# Mutating a minibinder against a VapC family toxin

The target is a type II toxin-antitoxin system VapC family toxin from the Terrabacteria group, possibly just one domain of it.

Target sequence: MKIVLDTNVLSELMKPQGSQTVKSWVAAQPRENLFTTSINQAEILGGIAIMPEGKRSKALQELAQAMFTEDFAGQILVFDSDSANCFAQITSDRRKKGKPIA

Starting binder: MRETLRDLVEILREAERAAERGDDEELMDLFLVLFVAMREILRESPDGLDEIRRILREYAPPILRRAARRLYPDAGADDPAGPFGFNPEIFARR

In silico complex, binder last:
């Protein structure tokens, strides 16, 4: 079953203090089932870009680069204008069934 | 790989000095840098987990382990890397 990890889950994986429950749950999943989106990628990279320059921001930049280019290689759902329209349609259909996408 | 392991030792020594000064902000920055370095070692080498454990046993003195437990009280404690927030299961694939 394919699973889309959002920005909050990705942030937990990037922190020493991140939830051990989240980390263990992700580790238990087959890597081929784990996806994220280019919107989530933009949110992570954007958050790092506004940090003051220093050891922390440099470490997070290196981690994010490795995570998106290696851990999620080929598993980032690309969002452009056409993909955003497709995503909105999928989200709308799920809301009609009474199940939110989070 | 030897350069990455040397970096780990240098990070730990820098962190020890920050802990001795009581500089929690610098220490938290160094713990993040340590975390990133450990993930890099696991990604690069199938034997990296054993090397990380060896280095932490040798170069992470009690002052660092106490500081990590104080700063990250919810981190696991059963593995030498656990107090530093490291979960080897996420990155132990070969």
């Amino acid at each position: 079953m394919k699973i889309v990890l959002d920005t909050n889950v990705l942030s937990e994986l990037m922190k020493p203090q991140g939830s051990q429950t989240v980390k263990s749950w992700v580790a238990a999943q087959p890597r081929e089932n784990l996806f994220t989106t280019s919107i989530n990628q933009a949110e992570i990279l954007g958050g790092i870009a506004i940090m003051p320059e220093g050891k922390r921001s440099k470490a997070l930049q290196e981690l994010a680069q490795a995570m998106f280019t290696e851990d999620f290689a080929g598993q980032i759902l690309v969002f452009d204008s056409d993909s955003a329209n497709c995503f909105a349609q999928i989200t709308s259909d799920r809301r009609k069934k009474g199940k939110p996408i989070a | 790989m030897r350069e990455t392991l040397r970096d780990l030792v240098e990070i730990l020594r820098e962190a020890e000095r920050a802990a001795e000064r009581g500089d929690d902000e610098e220490l938290m920055d160094l713990f993040l840098v340590l975390f990133v370095a450990m993930r890099e070692i696991l990604r690069e080498s199938p034997d990296g987990l054993d090397e990380i454990r060896r280095i932490l046993r040798e170069y992470a003195p009690p002052i660092l382990r106490r500081a990590a437990r104080r700063l990250y009280p919810d981190a696991g404690a059963d593995d030498p890397a656990g107090p530093f927030g490291f979960n080897p299961e996420i990155f132990a694939r070969r």

Nothing here comes from an experiment: the structures and all effects on binding are computed predictions.

## Helix 2 and the target's charged residues

The first variant, Glu40Lys in the binder's helix 2, seems in the model to bind about as strongly as the starting design. Glu40 has no stable partner on the target, while lysine forms a salt bridge with target Glu62. Such pairs often gain little when water competes for both charges, which may apply here. The starting design remains the current lead.

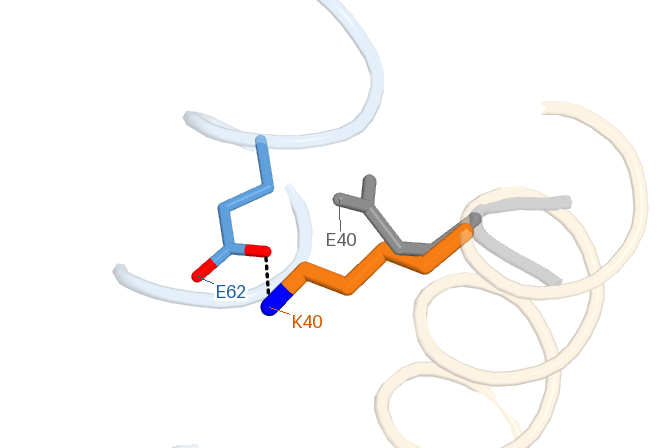
Glu40Lys near target Glu62, with the old binder overlaid on the new pose, the old side chain gray, the new one orange and target residues blue. Throughout, dashed lines are the polar contacts of just the one model drawn; a bond that most other predictions lack is treated as absent in the text.

Leu30Lys is predicted to underperform the current lead by a wide margin. Leu30, in helix 2, grazes target Lys55, so the mutation probably puts like charges side by side. That remains an inference, because the variant cannot be placed reliably on the target.

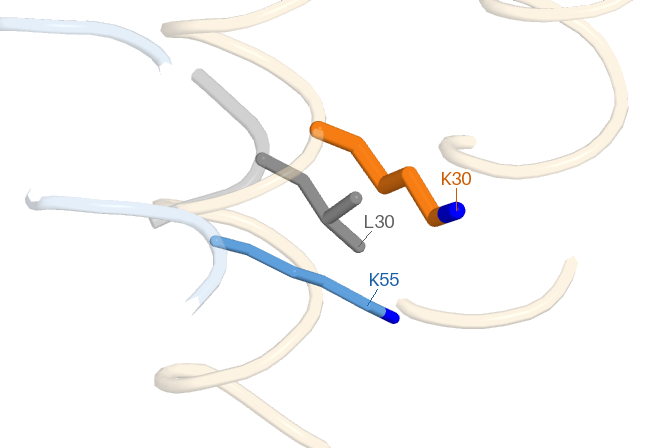
Leu30Lys beside target Lys55.

In the model, Glu26Asp with Arg39Asn appears to compromise binding. Both shorten helix 2 side chains. Glu26 pairs with target Lys55, while Arg39 pairs with target Asp71, rests against target Leu63 and hydrogen bonds to the backbone of target Leu13. The new pose is uncertain, but asparagine lacks arginine's reach and charge. Either mutation could be responsible.

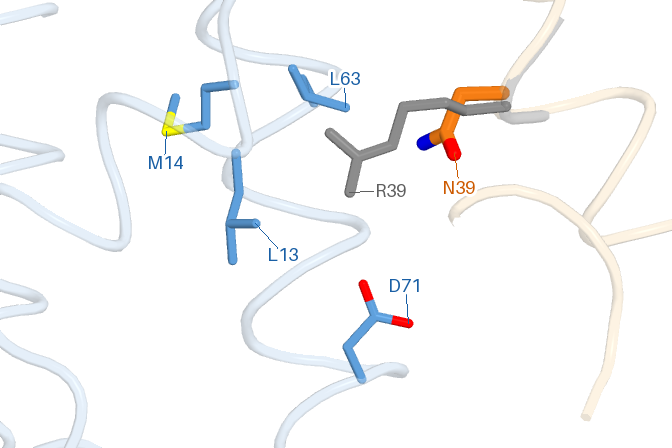
Arg39Asn with target Leu13, Met14, Leu63 and Asp71.

## Where the helices and loops meet the target

According to the prediction, Asp29Asn, Tyr72Trp and Arg93Trp make the binder much worse at holding the target. In the lead, Asp29 on helix 2 skims target Arg56, loop residue Tyr72 lies against target Pro16 and Gln17, and Arg93 in the tail just reaches target Arg31. Lost charges or added bulk could matter, but there is no dependable pose to check.

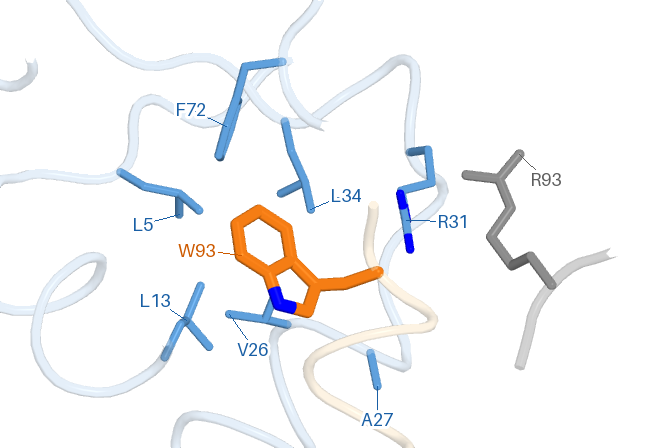
Arg93Trp, overlaid on the earlier pose, near target Leu13, Val26, Ala27 and Arg31.

Modelling Asp29Pro with Glu89Ser suggests far poorer binding. The original contacts are slight, Asp29 with target Arg56 and loop residue Glu89 with target Ala27, and the new ones are unresolved. Proline cannot donate a backbone hydrogen bond, so a distorted helix 2 is a plausible, unproven cause.

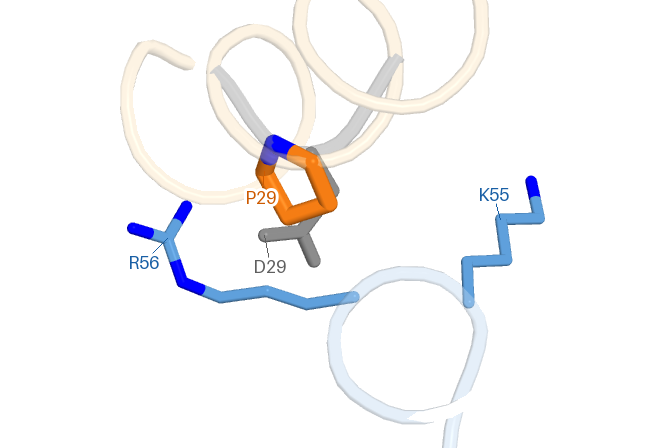
Asp29Pro, overlaid on the earlier pose, with target Lys55 and Arg56.

Given Glu14Met and Glu89Leu, the variant is expected to fall well short of the current lead. Both trade an acid for a hydrophobic side chain, and no trustworthy pose results. Methionine cannot keep the salt bridge from Glu14 in helix 1 to target Lys55, though the change near target Ala27 may also contribute.

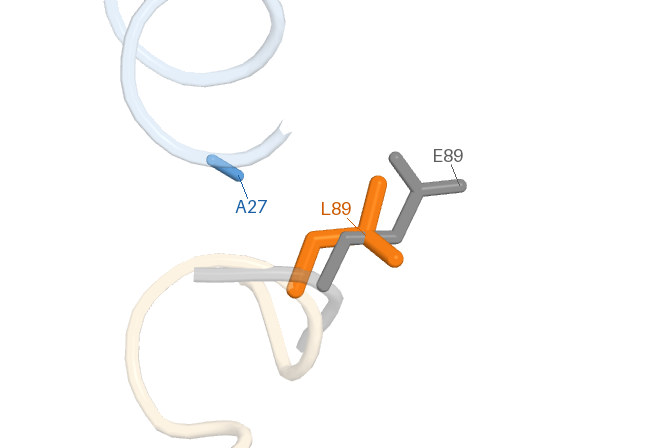
Glu89Leu beside target Ala27.

The variant with Leu30Ile and Arg43Ile seems, as computed, to bind less strongly than the current lead. Its placement is unclear, but isoleucine cannot replace the salt bridges from Arg43 in helix 2 to target Glu70 and Asp71. The effect of reshaping Leu30, near target Lys55, cannot be separated from that.

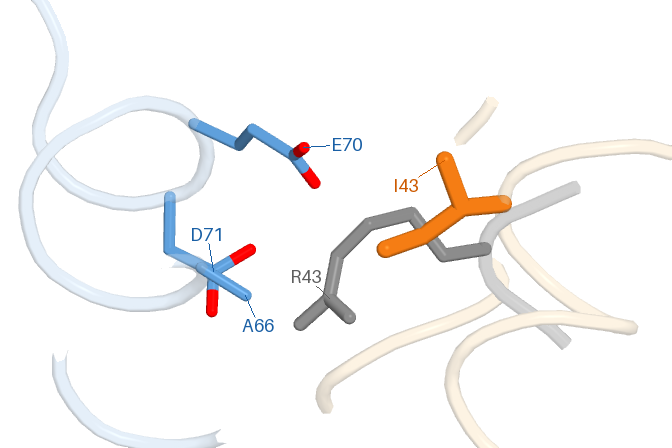
Arg43Ile with target Ala66, Glu70 and Asp71.

Tyr72Gln alone stands far below the current lead in predicted binding. It removes the ring that lies on target Pro16 and Gln17, and the model no longer settles on a pose. Aromatic rings pack well against proline, and glutamine may find no compensating contact in this design. None of the mutations so far is kept.

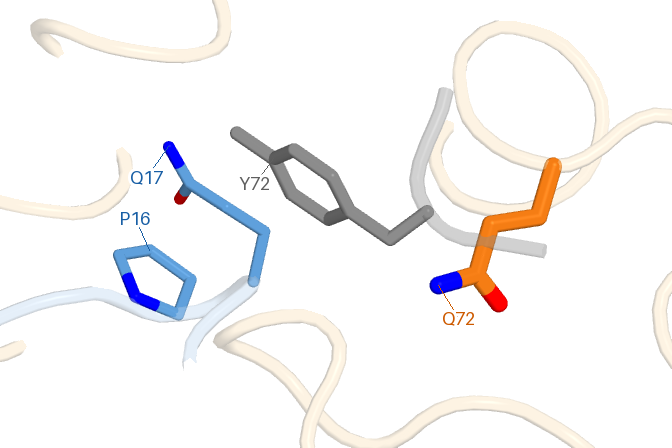
Tyr72Gln, overlaid on the earlier pose, with target Pro16 and Gln17.

## The C-terminal loop region

Ile90Leu with Phe91Tyr appears to boost predicted binding. Leu90 keeps isoleucine's packing on target Lys23 and Ala27 and adds target Leu13, perhaps because its branching fits this patch better. Residue 91 moves from brushing target Arg31 and Asp71 to brushing target Leu13. Helix 2 contacts shift too: Arg39 gains a salt bridge to target Glu70, while Phe35 leaves target Met14. Both mutations enter the current lead and share the credit.

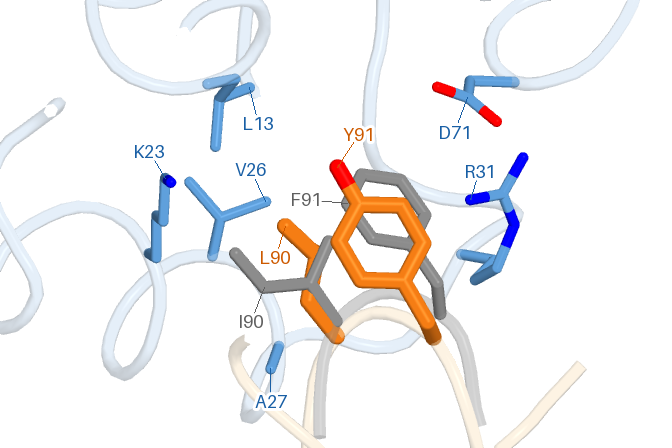
Ile90Leu and Phe91Tyr with target Leu13, Lys23, Val26, Ala27, Arg31 and Asp71.

The prediction is that Gly76Pro makes the binder better at holding the target. Glycine hardly meets target Gln20, whereas the proline ring packs against it. Proline also restricts the backbone, which may lower the cost of ordering this loop. The mutation is carried forward.

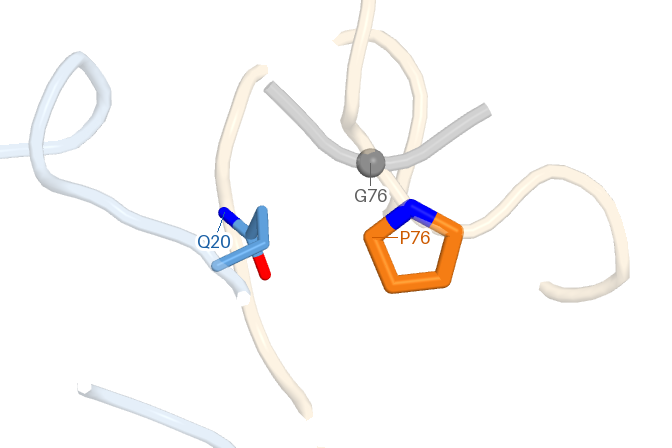
Gly76Pro beside target Gln20.

Modelling Tyr72Asn, Pro83Ile and Asn87Asp together suggests essentially unchanged binding. Asn72 keeps the contact with target Gln17 and adds a hydrogen bond to the backbone of target Pro16. Asp87 gives up a hydrogen bond to target Gln20 and packing on target Lys23, and residue 83 has no lasting contact either way. Gains and losses may cancel, and in this setting position 72 can do without a ring. The lead is unchanged.

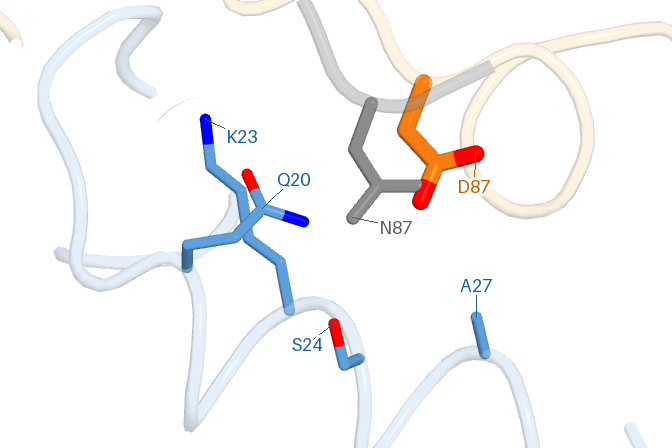
Asn87Asp with target Gln20, Lys23, Ser24 and Ala27.

## The middle of helix 2 and the loops

With Asp29Phe, binding is expected to fall far short of the current lead. Asp29 by now forms a salt bridge with target Arg56. Phenylalanine packs against target Lys55 and Arg56, and Leu32 picks up target Ala59 and Leu63. The extra packing apparently cannot replace a negative charge beside this basic patch.

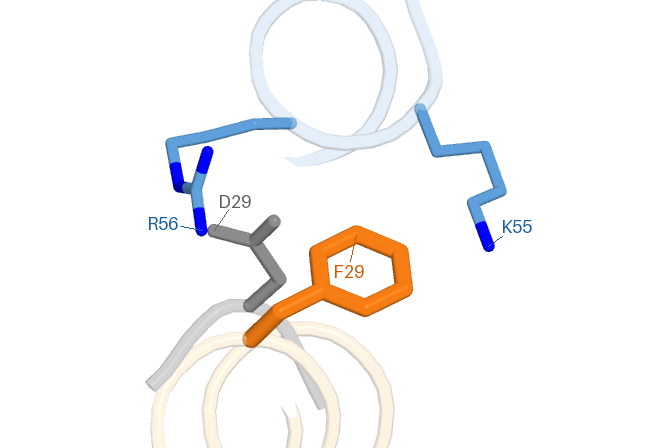
Asp29Phe with target Lys55 and Arg56.

The variant carrying Met28Leu, Pro61Ser and Ala77Lys seems in the model to bind more strongly than the current lead. Neither position 28 in helix 2 nor the two loop positions holds a steady target contact before or after. Asp29 gains packing on target Lys55, but the contacts do little to explain the result. All three mutations are kept.

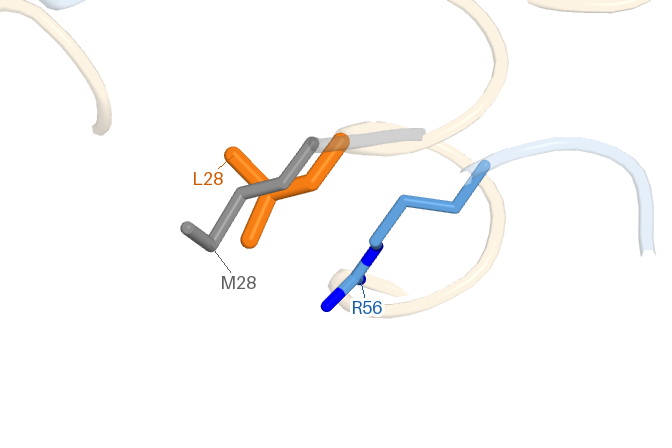
Met28Leu with target Arg56.

Gly82Met is predicted to underperform the current lead badly. Glycine has no regular target contact, methionine just grazes target Gln20, and the Gly85 backbone gains a hydrogen bond to that same residue. These contacts do not account for the drop. The loop may need a backbone shape that glycine adopts more easily.

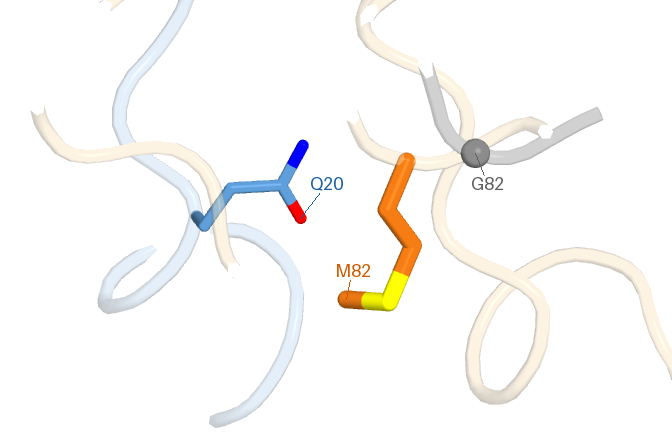
Gly82Met beside target Gln20.

By the calculation, Phe35Ile appears to strengthen binding. Both side chains pack from helix 2 onto target Pro16 and Leu63. Elsewhere, Phe31 and Tyr72 gain contact with target Pro16 and Asn87 hydrogen bonds to target Lys23, although Asp29 loses target Lys55 and Arg39 loses target Ala66. The smaller hydrophobe may let its neighbours settle closer. Ile35 joins the current lead.

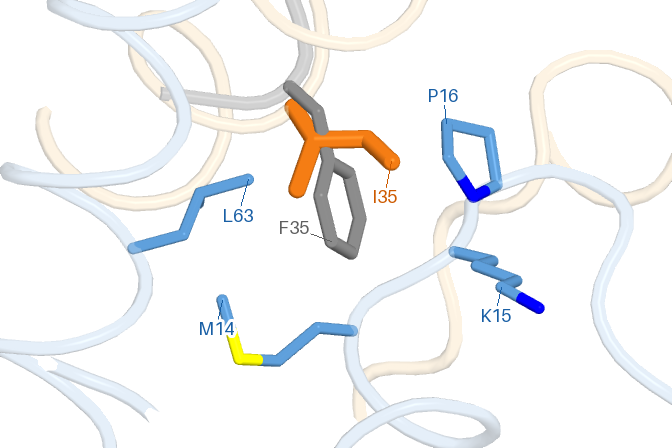
Phe35Ile with target Met14, Lys15, Pro16 and Leu63.

According to the model, Leu32Gln with Leu90Met leaves the binder far worse at holding the target. Gln32 adds a hydrogen bond to the backbone of target Met14, but puts a polar amide where leucine lay against target Pro16, Arg56 and Leu60. Met90 keeps target Leu13 and Lys23, yet loses target Val26 and Ala27 and a backbone hydrogen bond to target Arg31. Either change could spoil the hydrophobic fit.

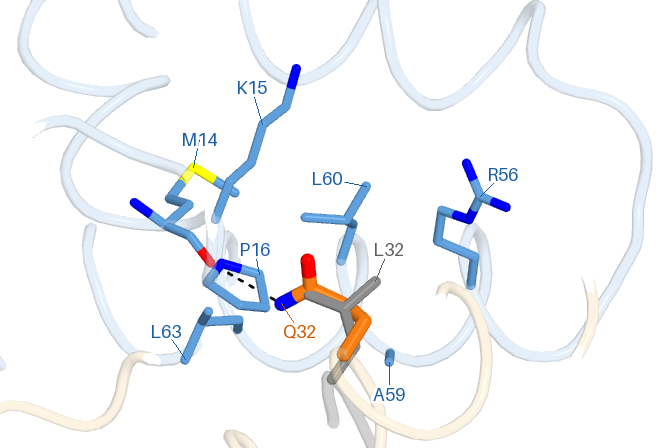
Leu32Gln with target Met14, Pro16, Arg56, Ala59 and Leu60.

## The tail and contacts around the target's loop

Given Ala92Asp, the variant is expected to trail the current lead by a long way. The backbone of Ala92, in the tail, hydrogen bonds to target Asp71. Aspartate loses that contact, plausibly because the acids repel. Leu28, Phe31 and Tyr72 also lose contacts with the target loop from Pro16 to Gly18.

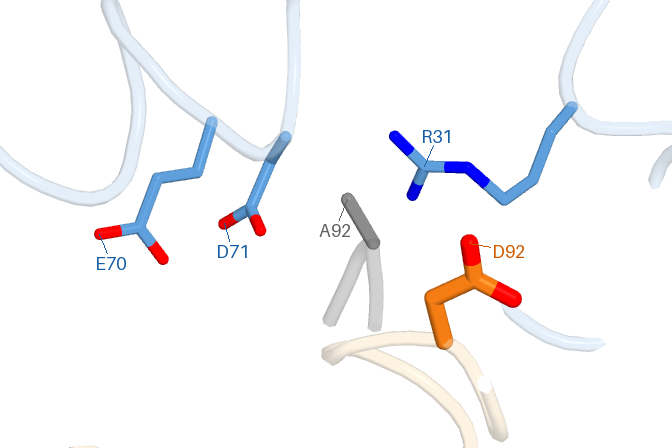
Ala92Asp with target Arg31, Glu70 and Asp71.

Glu26Thr with Leu28Val seems, in the prediction, to bind much less strongly than the current lead. On helix 2, Thr26 loses the salt bridge to target Lys55, and Val28 gives up the packing Leu28 now has on target Gln17, only brushing target Arg56. Phe31 and Tyr72 again lose target loop contacts. Both replacements are shorter and less suited to helices, so either may be at fault.

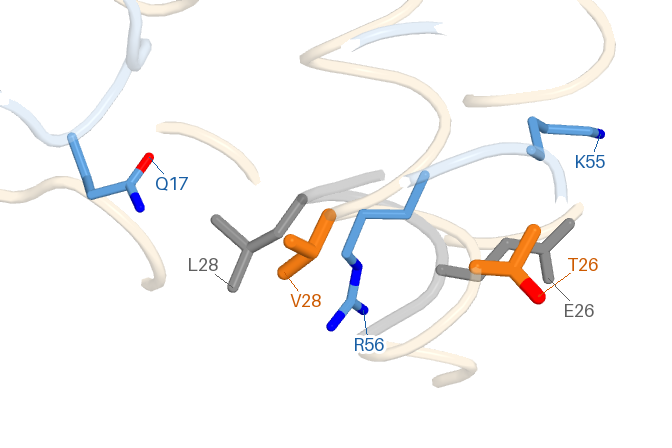
Leu28Val and Glu26Thr with target Gln17, Lys55 and Arg56.

Modelling Pro76Asp suggests much poorer binding. Aspartate loses proline's packing on target Gln20, and Leu28, Phe31 and Tyr72 shed contacts with the target loop. New polar contacts, including a salt bridge from Glu25 to target Arg56, do not make up for it. Since proline also beats glycine here, its packing and rigidity probably matter.

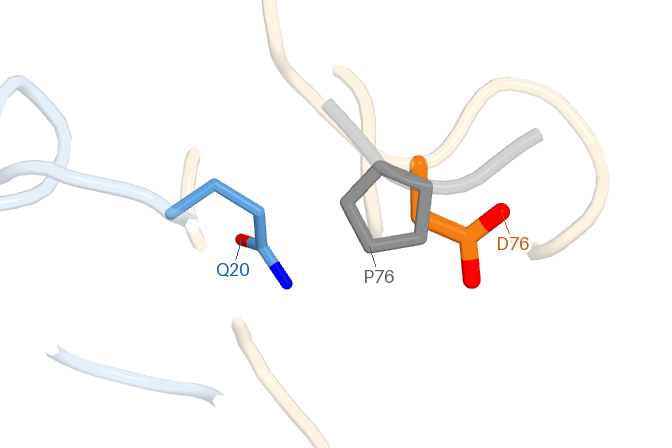
Pro76Asp with target Gln20.

## The interface as a whole

The best design overall is the lead reached with Phe35Ile. It carries Met28Leu, Phe35Ile, Pro61Ser, Gly76Pro, Ala77Lys, Ile90Leu and Phe91Tyr, and is predicted to bind far better than the start, with a confidently modelled interface.

Final binder: MRETLRDLVEILREAERAAERGDDEELLDLFLVLIVAMREILRESPDGLDEIRRILREYASPILRRAARRLYPDAPKDDPAGPFGFNPELYARR

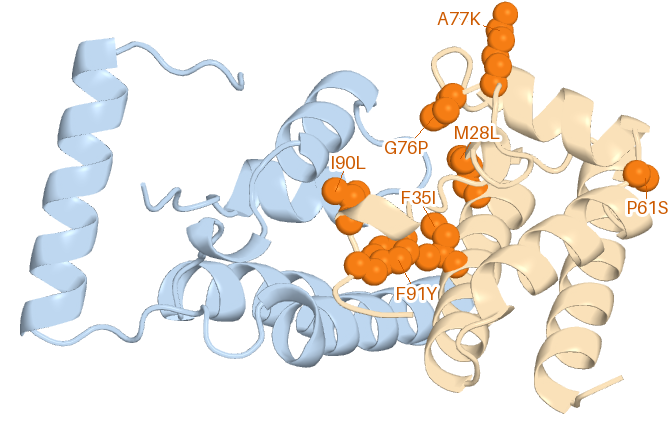
The final complex, with the target pale blue, the binder pale orange and side chains that differ from the start as orange spheres.

The predictions favor a helix with a hydrophobic middle and complementary charges on either side. Binder Phe31, Leu32, Ile35 and Val36 cover target Pro16, Ala59, Leu60 and Leu63, with isoleucine preferred over phenylalanine at 35. Acids at binder positions 14, 26 and 29 meet target Lys55 and Arg56, while binder Arg39 and Arg43 face the acidic patch of target Glu70 and Asp71.

In the binder's loops, they favor proline at 76 against target Gln20, glycine at 82, and leucine at 90, tested alongside Tyr91, against target Leu13, Lys23, Val26 and Ala27. Binder Tyr72 suits the target loop, though asparagine is tolerated in one combination. The tail's backbone supplies hydrogen bonds to target Arg31 and Asp71.

They disfavor like charges near target Lys55 or Asp71, and generally disfavor variants that remove established salt bridges, put proline in helix 2 or make its hydrophobic face polar. An added contact is not enough by itself, since several variants gain one and are still predicted to bind no better, or much worse.